Engineer: The target, a GIY-YIG domain-containing protein from the Terrabacteria group, presents leucines and tyrosines beside charged residues and a glycine-rich loop. How does a minibinder cover the greasy parts while satisfying the polar ones?

The target sequence: MAPEKNTAEEETAYVYLLLCGDGTYYCGYTVDMERRLAAHRAGKGAKYTRGRGLLTLVYLERLPNKRAALCREAALKRLPRSRKEALLQSPGNLAGGENGNHL

The starting binder: QKIKKIAIKEGDSWAEQTFEKFRSKKTGEIMYKLTIELKTKDGEEFRATPQASKDKIEENAKIIIEFLKMEFGLSELLEKIYEVFKEYLKAQ

Predicted complex (target, then binder):
């Protein structure tokens, strides 16, 4: 009956990168879709990305919990651009998987 | 390399999906790509392009669809996109 313990371990979390229309990357994470929806309704969501043209989801990674996602987000934010771009080609990327050859 | 484009509208929002099938030059595997483009009633545009081998693309697409439903709330539209994609895969 310890809800906080179950919530932390049972929640699937994600870390993601968006490529914005101006060519910059935005790194975010999400751990609780209901809480994220509430933040969006309150105008606190994706503020950095508003008005930046087409947003493309280029990286998505599933993590086992919030703590893992926070650590991963911090690590991704510190990567230089070339390393972020290499990451997009990793087999763990749910948004792109392996580098798709455009035949 | 088959491309199929389908547009679906829900109120003032709409989505477009494109399917691609191609051979990876790195692995030689046949890959599948679903491109989803959303336009919200507020004029914002969003794109996601999950791609993977046949045995993984359905799960990857579902995860991307669920992410988009939580971000934008267009559940009926996005479920329809997923169902149409599953029918495309079944035909492959």
């Amino acid at each position: 009956m310890a809800p906080e313990k179950n919530t932390a371990e049972e929640e699937t979390a994600y870390v993601y990168l968006l490529l914005c229309g101006d060519g910059t990357y935005y790194c975010g994470y999400t751990v609780d879709m209901e809480r994220r929806l509430a933040a969006h309704r309150a105008g606190k969501g994706a503020k950095y990305t508003r008005g930046r043209g087409l947003l493309t989801l280029v990286y998505l990674e599933r993590l086992p919990n919030k703590r893992a996602a926070l650590c991963r987000e911090a690590a991704l934010k510190r990567l230089p651009r070339s390393r972020k771009e290499a990451l997009l080609q990793s087999p763990g990327n749910l948004a792109g998987g392996e580098n798709g050859n455009h035949l | 390399q088959k491309i199929k484009k389908i547009a679906i509208k829900e109120g003032d929002s709409w989505a477009e999906q494109t399917f691609e099938k191609f051979r990876s030059k790195k692995t030689g595997e046949i890959m599948y790509k679903l491109t989803i483009e959303l336009k919200t009633k507020d004029g914002e545009e969003f794109r996601a392009t999950p791609q993977a081998s046949k045995d993984k693309i359905e799960e990857n697409a579902k995860i991307i669809i669920e992410f988009l439903k939580m971000e934008f709330g267009l559940s009926e539209l996005l479920e329809k996109i997923y169902e149409v994609f599953k029918e495309y895969l079944k035909a492959q």

Analyst: The structures and binding effects here are a model's informed guesses, computed rather than measured. Each candidate is compared with the reference, the best design so far. Substitutions are always in the binder.

Engineer: Arg47 lies against target Leu54 and Thr56, pairing backbones with Leu55 and Leu57, while Glu44 grazes target Arg50. Any binding benefit from phenylalanine in place of Arg47 and alanine in place of Glu44?

Analyst: None. The pair is a predicted liability. No reliable bound arrangement emerges, so contacts cannot explain why.

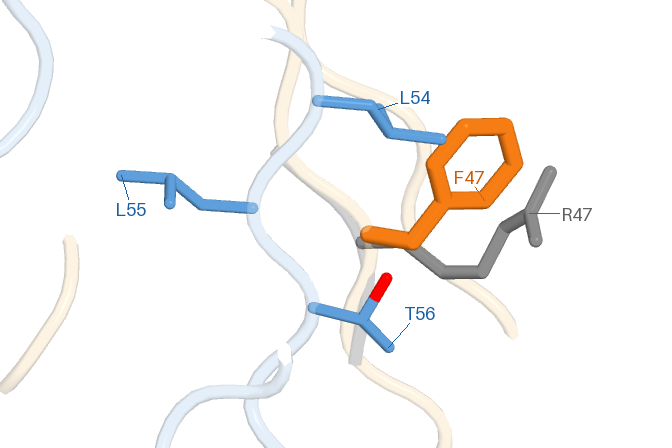
Phenylalanine in place of Arg47 near target Leu54, Leu55 and Thr56, with the old side chain gray, the new orange and target residues blue. Here and below, any dashes link polar atoms that lie close in one sampled model; the discussion ignores those that don't recur across predictions.

Engineer: Phe22 rests on target Asn101 and Leu103, and Asn60 brushes target Leu94. With isoleucine in place of Phe22 and methionine in place of Asn60, is binding better, worse or the same?

Analyst: About the same, as modelled. Met60 meets target Leu94, but Ile22 has no lasting contact and the binder shifts. Gains and losses may cancel.

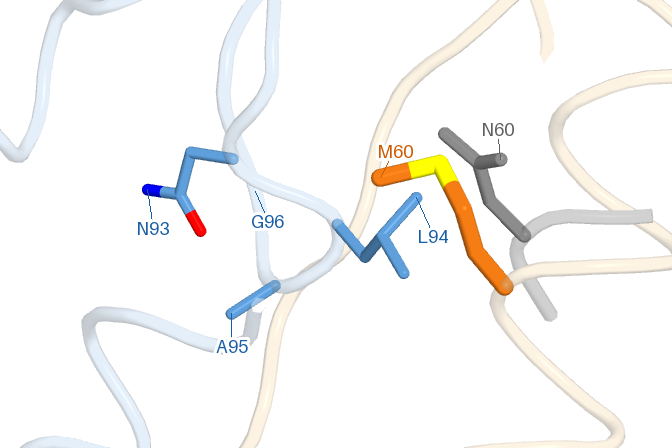
Methionine in place of Asn60, near target Leu94.

Engineer: Glu44 skims target Arg50, and helix residue Met70 sits on target Met33 and Leu37. Does isoleucine in place of each weaken binding?

Analyst: No, predicted binding is far stronger, and this becomes the reference. The binder shifts, setting Ile44 on target Tyr48 and Ile70 on target Thr30, Asp32 and Arg35. Binder Glu71 gains hydrogen bonds to target Thr30 and Arg35. Covering the tyrosine with hydrocarbon plausibly helps, though neither substitution is isolated.

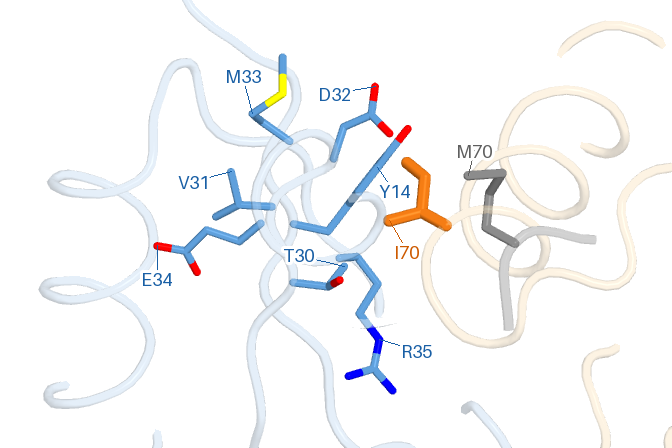
Isoleucine in place of Met70, near target Thr30, Asp32 and Arg35.

Engineer: Ile44 now covers target Tyr48, while Glu45 touches target Leu54 and pairs backbones with Leu55. Any benefit from valine in place of Ile44 and aspartate in place of Glu45?

Analyst: No predicted benefit, no harm. Val44 only grazes target Leu55, so the tyrosine contact seems dispensable. Asp45 keeps the glutamate's contacts, probably because backbone pairing needs no particular side-chain length.

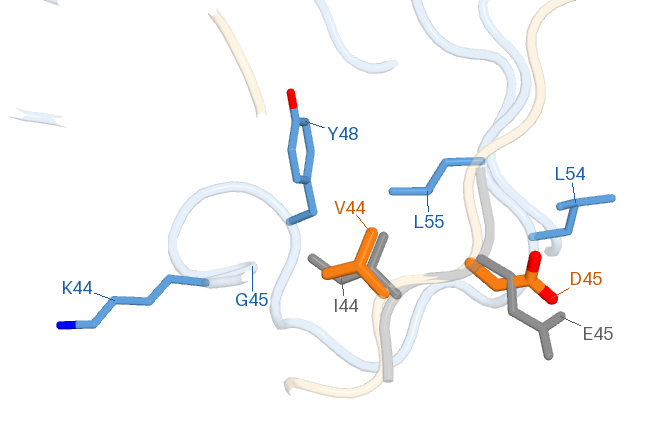
Valine in place of Ile44 and aspartate in place of Glu45, near target Tyr48, Leu54 and Leu55.

Engineer: Phe67 nestles among target Tyr14, Tyr16, Thr30, Leu57 and Leu60, while loop residue Lys26 has no regular partner. How does glycine in place of Phe67, with arginine in place of Lys26, compare with the reference?

Analyst: Far worse in the prediction, with no dependable complex. The likely cause is glycine, which removes a well-packed ring and destabilizes helices, although Arg26 could contribute.

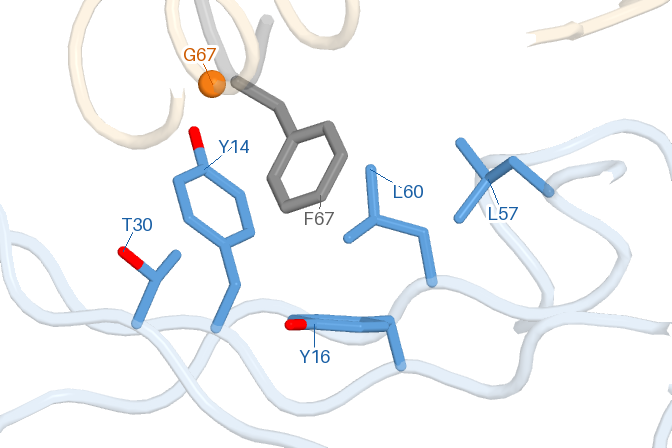
Glycine in place of Phe67, overlaid on the reference near target Tyr14, Tyr16 and Leu57.

Engineer: Does leucine in place of Ile44, the strand residue on target Tyr48, make a weaker binder?

Analyst: No, computed binding is essentially unchanged. Leu44 touches target Tyr48 and Leu55, suggesting room for differently branched side chains.

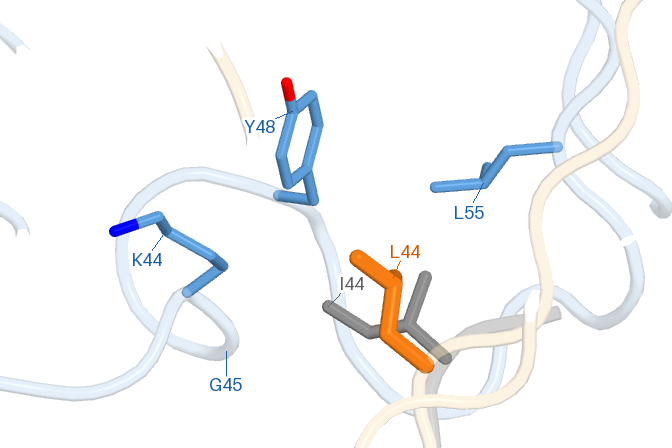
Leucine in place of Ile44, near target Tyr48 and Leu55.

Engineer: Ile64 lightly touches target Leu57, Leu60, Leu94 and Ala95. Glu71 hydrogen-bonds to target Tyr16, Thr30, Arg35 and Tyr48 and forms a salt bridge with Lys47. Any benefit from phenylalanine in place of Ile64 and proline in place of Glu71?

Analyst: None. They are a large predicted liability. Phe64 packs more fully against the same neighbours, but the binder shifts and Pro71 lands on target Met33 and Leu37. Proline cannot reproduce the polar network and may distort the helix.

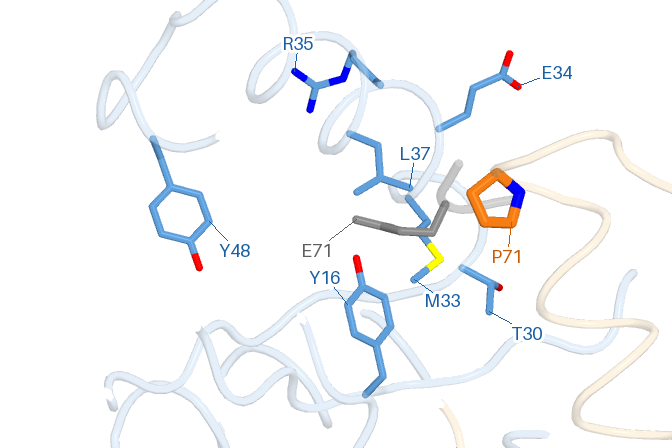
Proline in place of Glu71, near target Thr30, Met33 and Leu37.

Engineer: Phe46 lies on target Leu18, Leu55 and Leu57, and Asp42 skims target Gly45 and Arg50. Is tryptophan in place of Phe46, with histidine in place of Asp42, better, worse or the same?

Analyst: Worse, as modelled. His42 meets target Gly43, and Trp46 trades target Leu57 for Tyr16. Binder Glu71 loses its salt bridge to target Lys47, so the bulkier ring may disturb its neighbours.

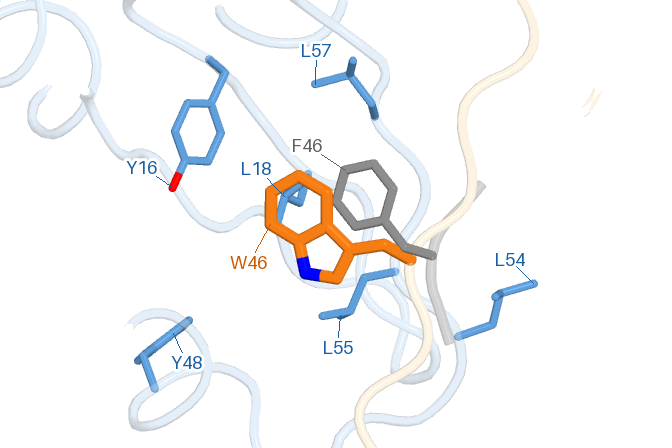
Tryptophan in place of Phe46, near target Tyr16, Leu18 and Leu55.

Engineer: Glu45 sits along target Leu54 and Leu55, and Ile70 on target Thr30, Asp32 and Arg35. Does methionine in place of each weaken binding?

Analyst: No, expected binding stays about level. Met45 keeps the backbone pairing, and Met70 spreads over target Thr12, Tyr14 and Thr30 through Asp32. Restoring methionine at 70 is tolerated here, hinting that the earlier gain owes more to position 44.

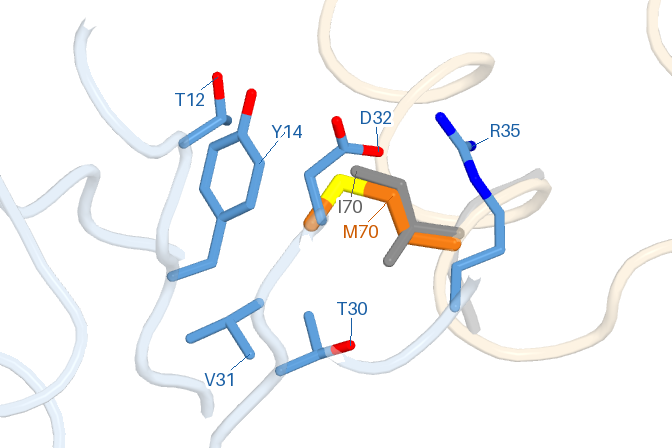
Methionine in place of Ile70, near target Thr12, Tyr14 and Thr30.

Engineer: Loop residue Gln51 brushes target Gly96 and Glu98. Any benefit from alanine in its place?

Analyst: Yes, a predicted benefit, making this the reference. Ala51 forms a backbone hydrogen bond with target Gly96 and rests against Gly97. Binder Glu20 and Lys21 also engage target His102 and Leu103, respectively. A smaller side chain probably lets the backbones approach.

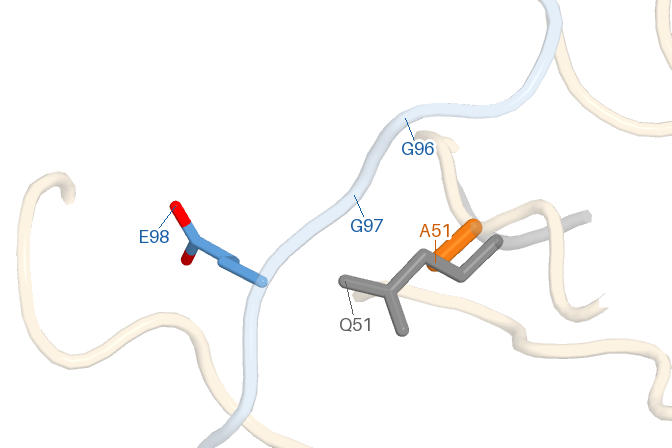
Alanine in place of Gln51, near target Gly96, Gly97 and Glu98.

Engineer: Pro50 grazes target Leu94 through Gly96, and Phe67 contacts target Tyr14, Tyr16, Leu57 and Leu60. Is valine in place of Pro50, with isoleucine in place of Phe67, better, worse or the same?

Analyst: Far worse, by prediction. Val50 keeps the faint contacts, but Ile67 retains only target Tyr16 and the binder moves. Hydrophobicity alone apparently cannot replace the broad ring, though losing proline may also matter.

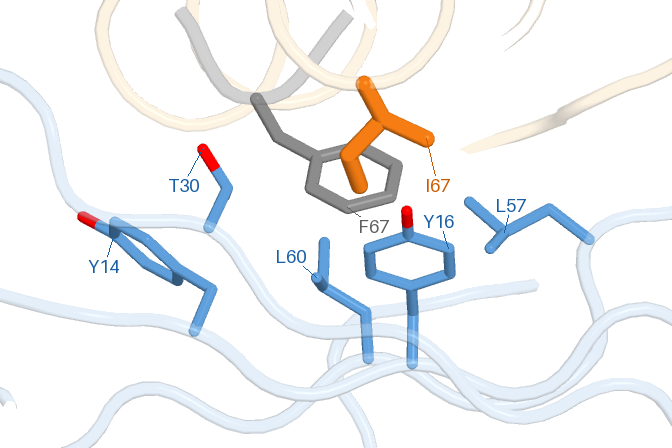
Isoleucine in place of Phe67, near target Tyr14, Tyr16 and Leu57.

Engineer: Phe46 covers target Leu18, Leu55 and Leu57, and Phe72 touches target Tyr48. Do leucine in place of Phe46 and tyrosine in place of Phe72 weaken binding?

Analyst: Yes, it is predicted to be far weaker, with no trustworthy placement. Leucine may fit poorly, or the added hydroxyl may be buried without a partner; the effects cannot be separated.

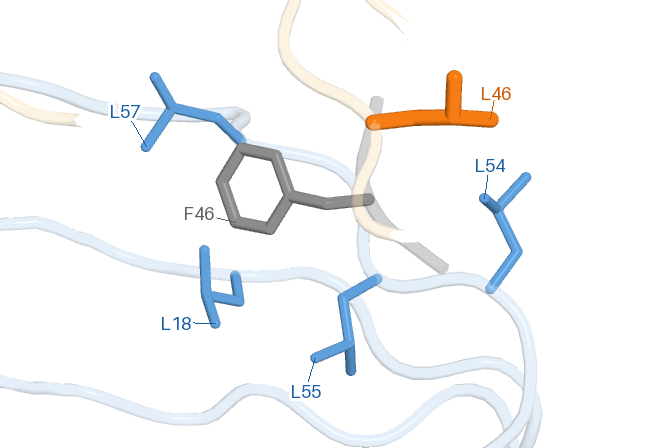
Leucine in place of Phe46, overlaid on the reference near target Leu18, Leu55 and Leu57.

Engineer: Asp42 has a backbone hydrogen bond with target Arg50, and helix residue Ile63 leans on target Arg62 and Leu94. Any benefit from glutamate in place of Asp42 and alanine in place of Ile63?

Analyst: Yes, a computed benefit, and both enter the reference. Glu42 meets target Gly45, while Ala63 keeps target Leu94. Binder Asn60 gains packing against target Leu94, and binder Ile64 against target Leu57. Less bulk may let the helix settle, but either substitution could be responsible.

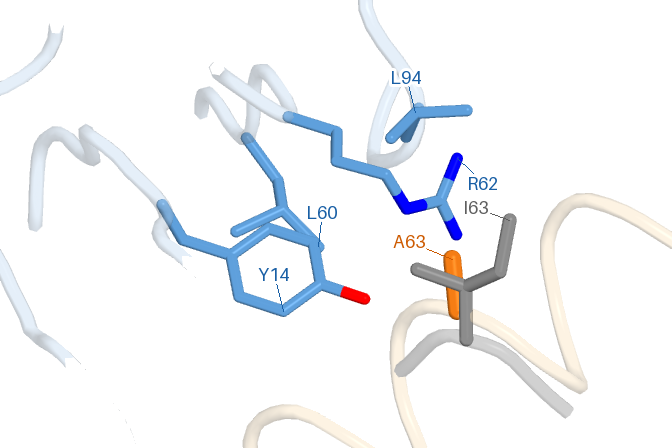
Alanine in place of Ile63, near target Arg62 and Leu94.

Engineer: Neither Thr40 nor Ser75 consistently touches the target. Is serine in place of Thr40, with glutamate in place of Ser75, better, worse or the same?

Analyst: Worse in the model. Glu75 forms a salt bridge with target Arg36, but binder Glu42, Glu45 and Glu66 lose packing. The new charge pair perhaps cannot repay those losses.

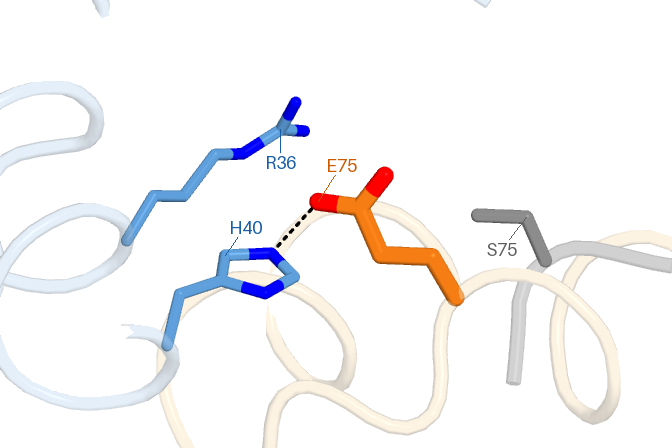
Glutamate in place of Ser75, near target Arg36 and His40.

Engineer: Phe46 still covers its target leucines, and Asn60 rests on target Leu94. Do valine in place of Phe46 and lysine in place of Asn60 weaken binding?

Analyst: No, predicted binding is about unchanged. Val46 retains only target Leu55, while Lys60 adds hydrogen bonds to the target backbone at Asn93 and Gly96, possibly compensating. The ring at 46 therefore seems replaceable in some settings.

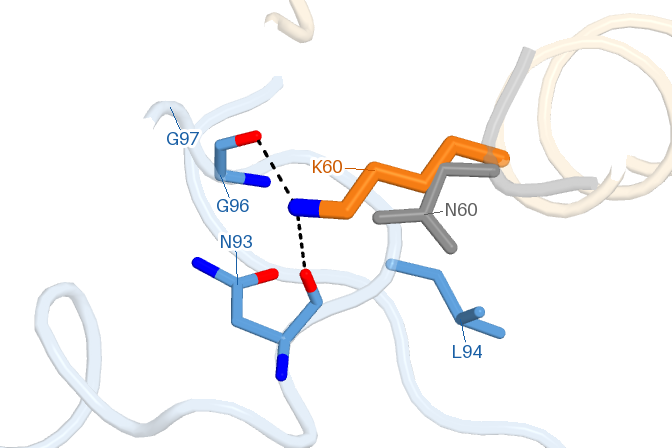
Lysine in place of Asn60, near target Asn93, Leu94 and Gly96.

Engineer: Glu71 hydrogen-bonds to target Thr30 and Tyr48 and pairs its charge with Arg35 and Lys47. Gly73 skims target Lys44. Any benefit from aspartate in place of Glu71 and glutamate in place of Gly73?

Analyst: None. They are a severe predicted liability, leaving no credible complex. Aspartate keeps the charge but may fall short of its partners, and the binder's loop may need glycine's flexibility.

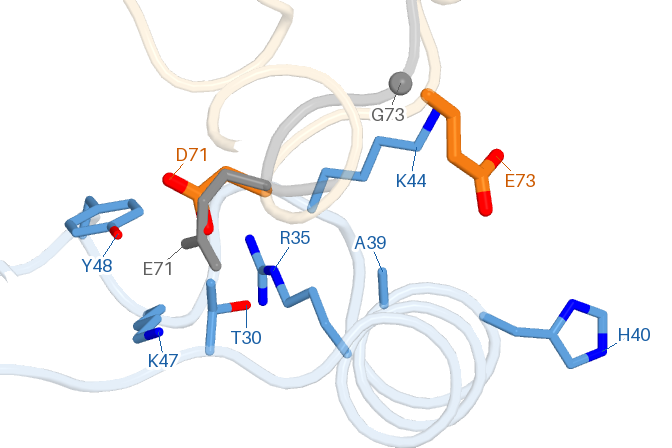
Aspartate in place of Glu71 and glutamate in place of Gly73, overlaid on the reference near target Arg35, Lys44 and Lys47.

Engineer: Which design is best overall?

Analyst: The one carrying Glu42, Ile44, Ala51, Ala63 and Ile70. Its interface is confidently modelled, and its predicted binding is far better than the starting binder's.

Its sequence: QKIKKIAIKEGDSWAEQTFEKFRSKKTGEIMYKLTIELKTKEGIEFRATPAASKDKIEENAKAIIEFLKIEFGLSELLEKIYEVFKEYLKAQ

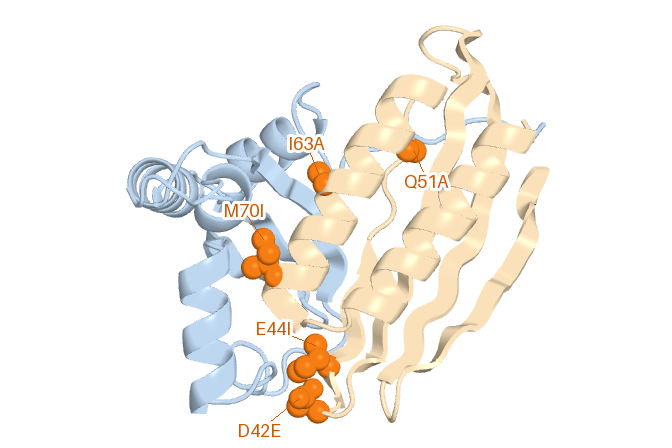
The final complex, with the target pale blue, the binder pale orange and substituted side chains as orange spheres.

Engineer: What does this target want from a binder?

Analyst: The predictions favor a binder strand whose positions 45 and 47 pair backbones with target Leu55 and Leu57, with a branched hydrophobic residue at 44 and phenylalanine as the safest choice at 46. On the binder's helix, they favor Phe67 against the target's tyrosines and leucines, isoleucine or methionine at 70, and Glu71 reaching hydroxyls and positive charges. Alanine suits binder position 51, beside the target's glycine-rich loop, and possibly 63.

The cautions come from paired substitutions, so they are tentative. In the binder, avoid shrinking Phe67, shortening Glu71 or making it proline, enlarging Phe46, putting phenylalanine at 47, and adding a peripheral salt bridge at the expense of existing packing.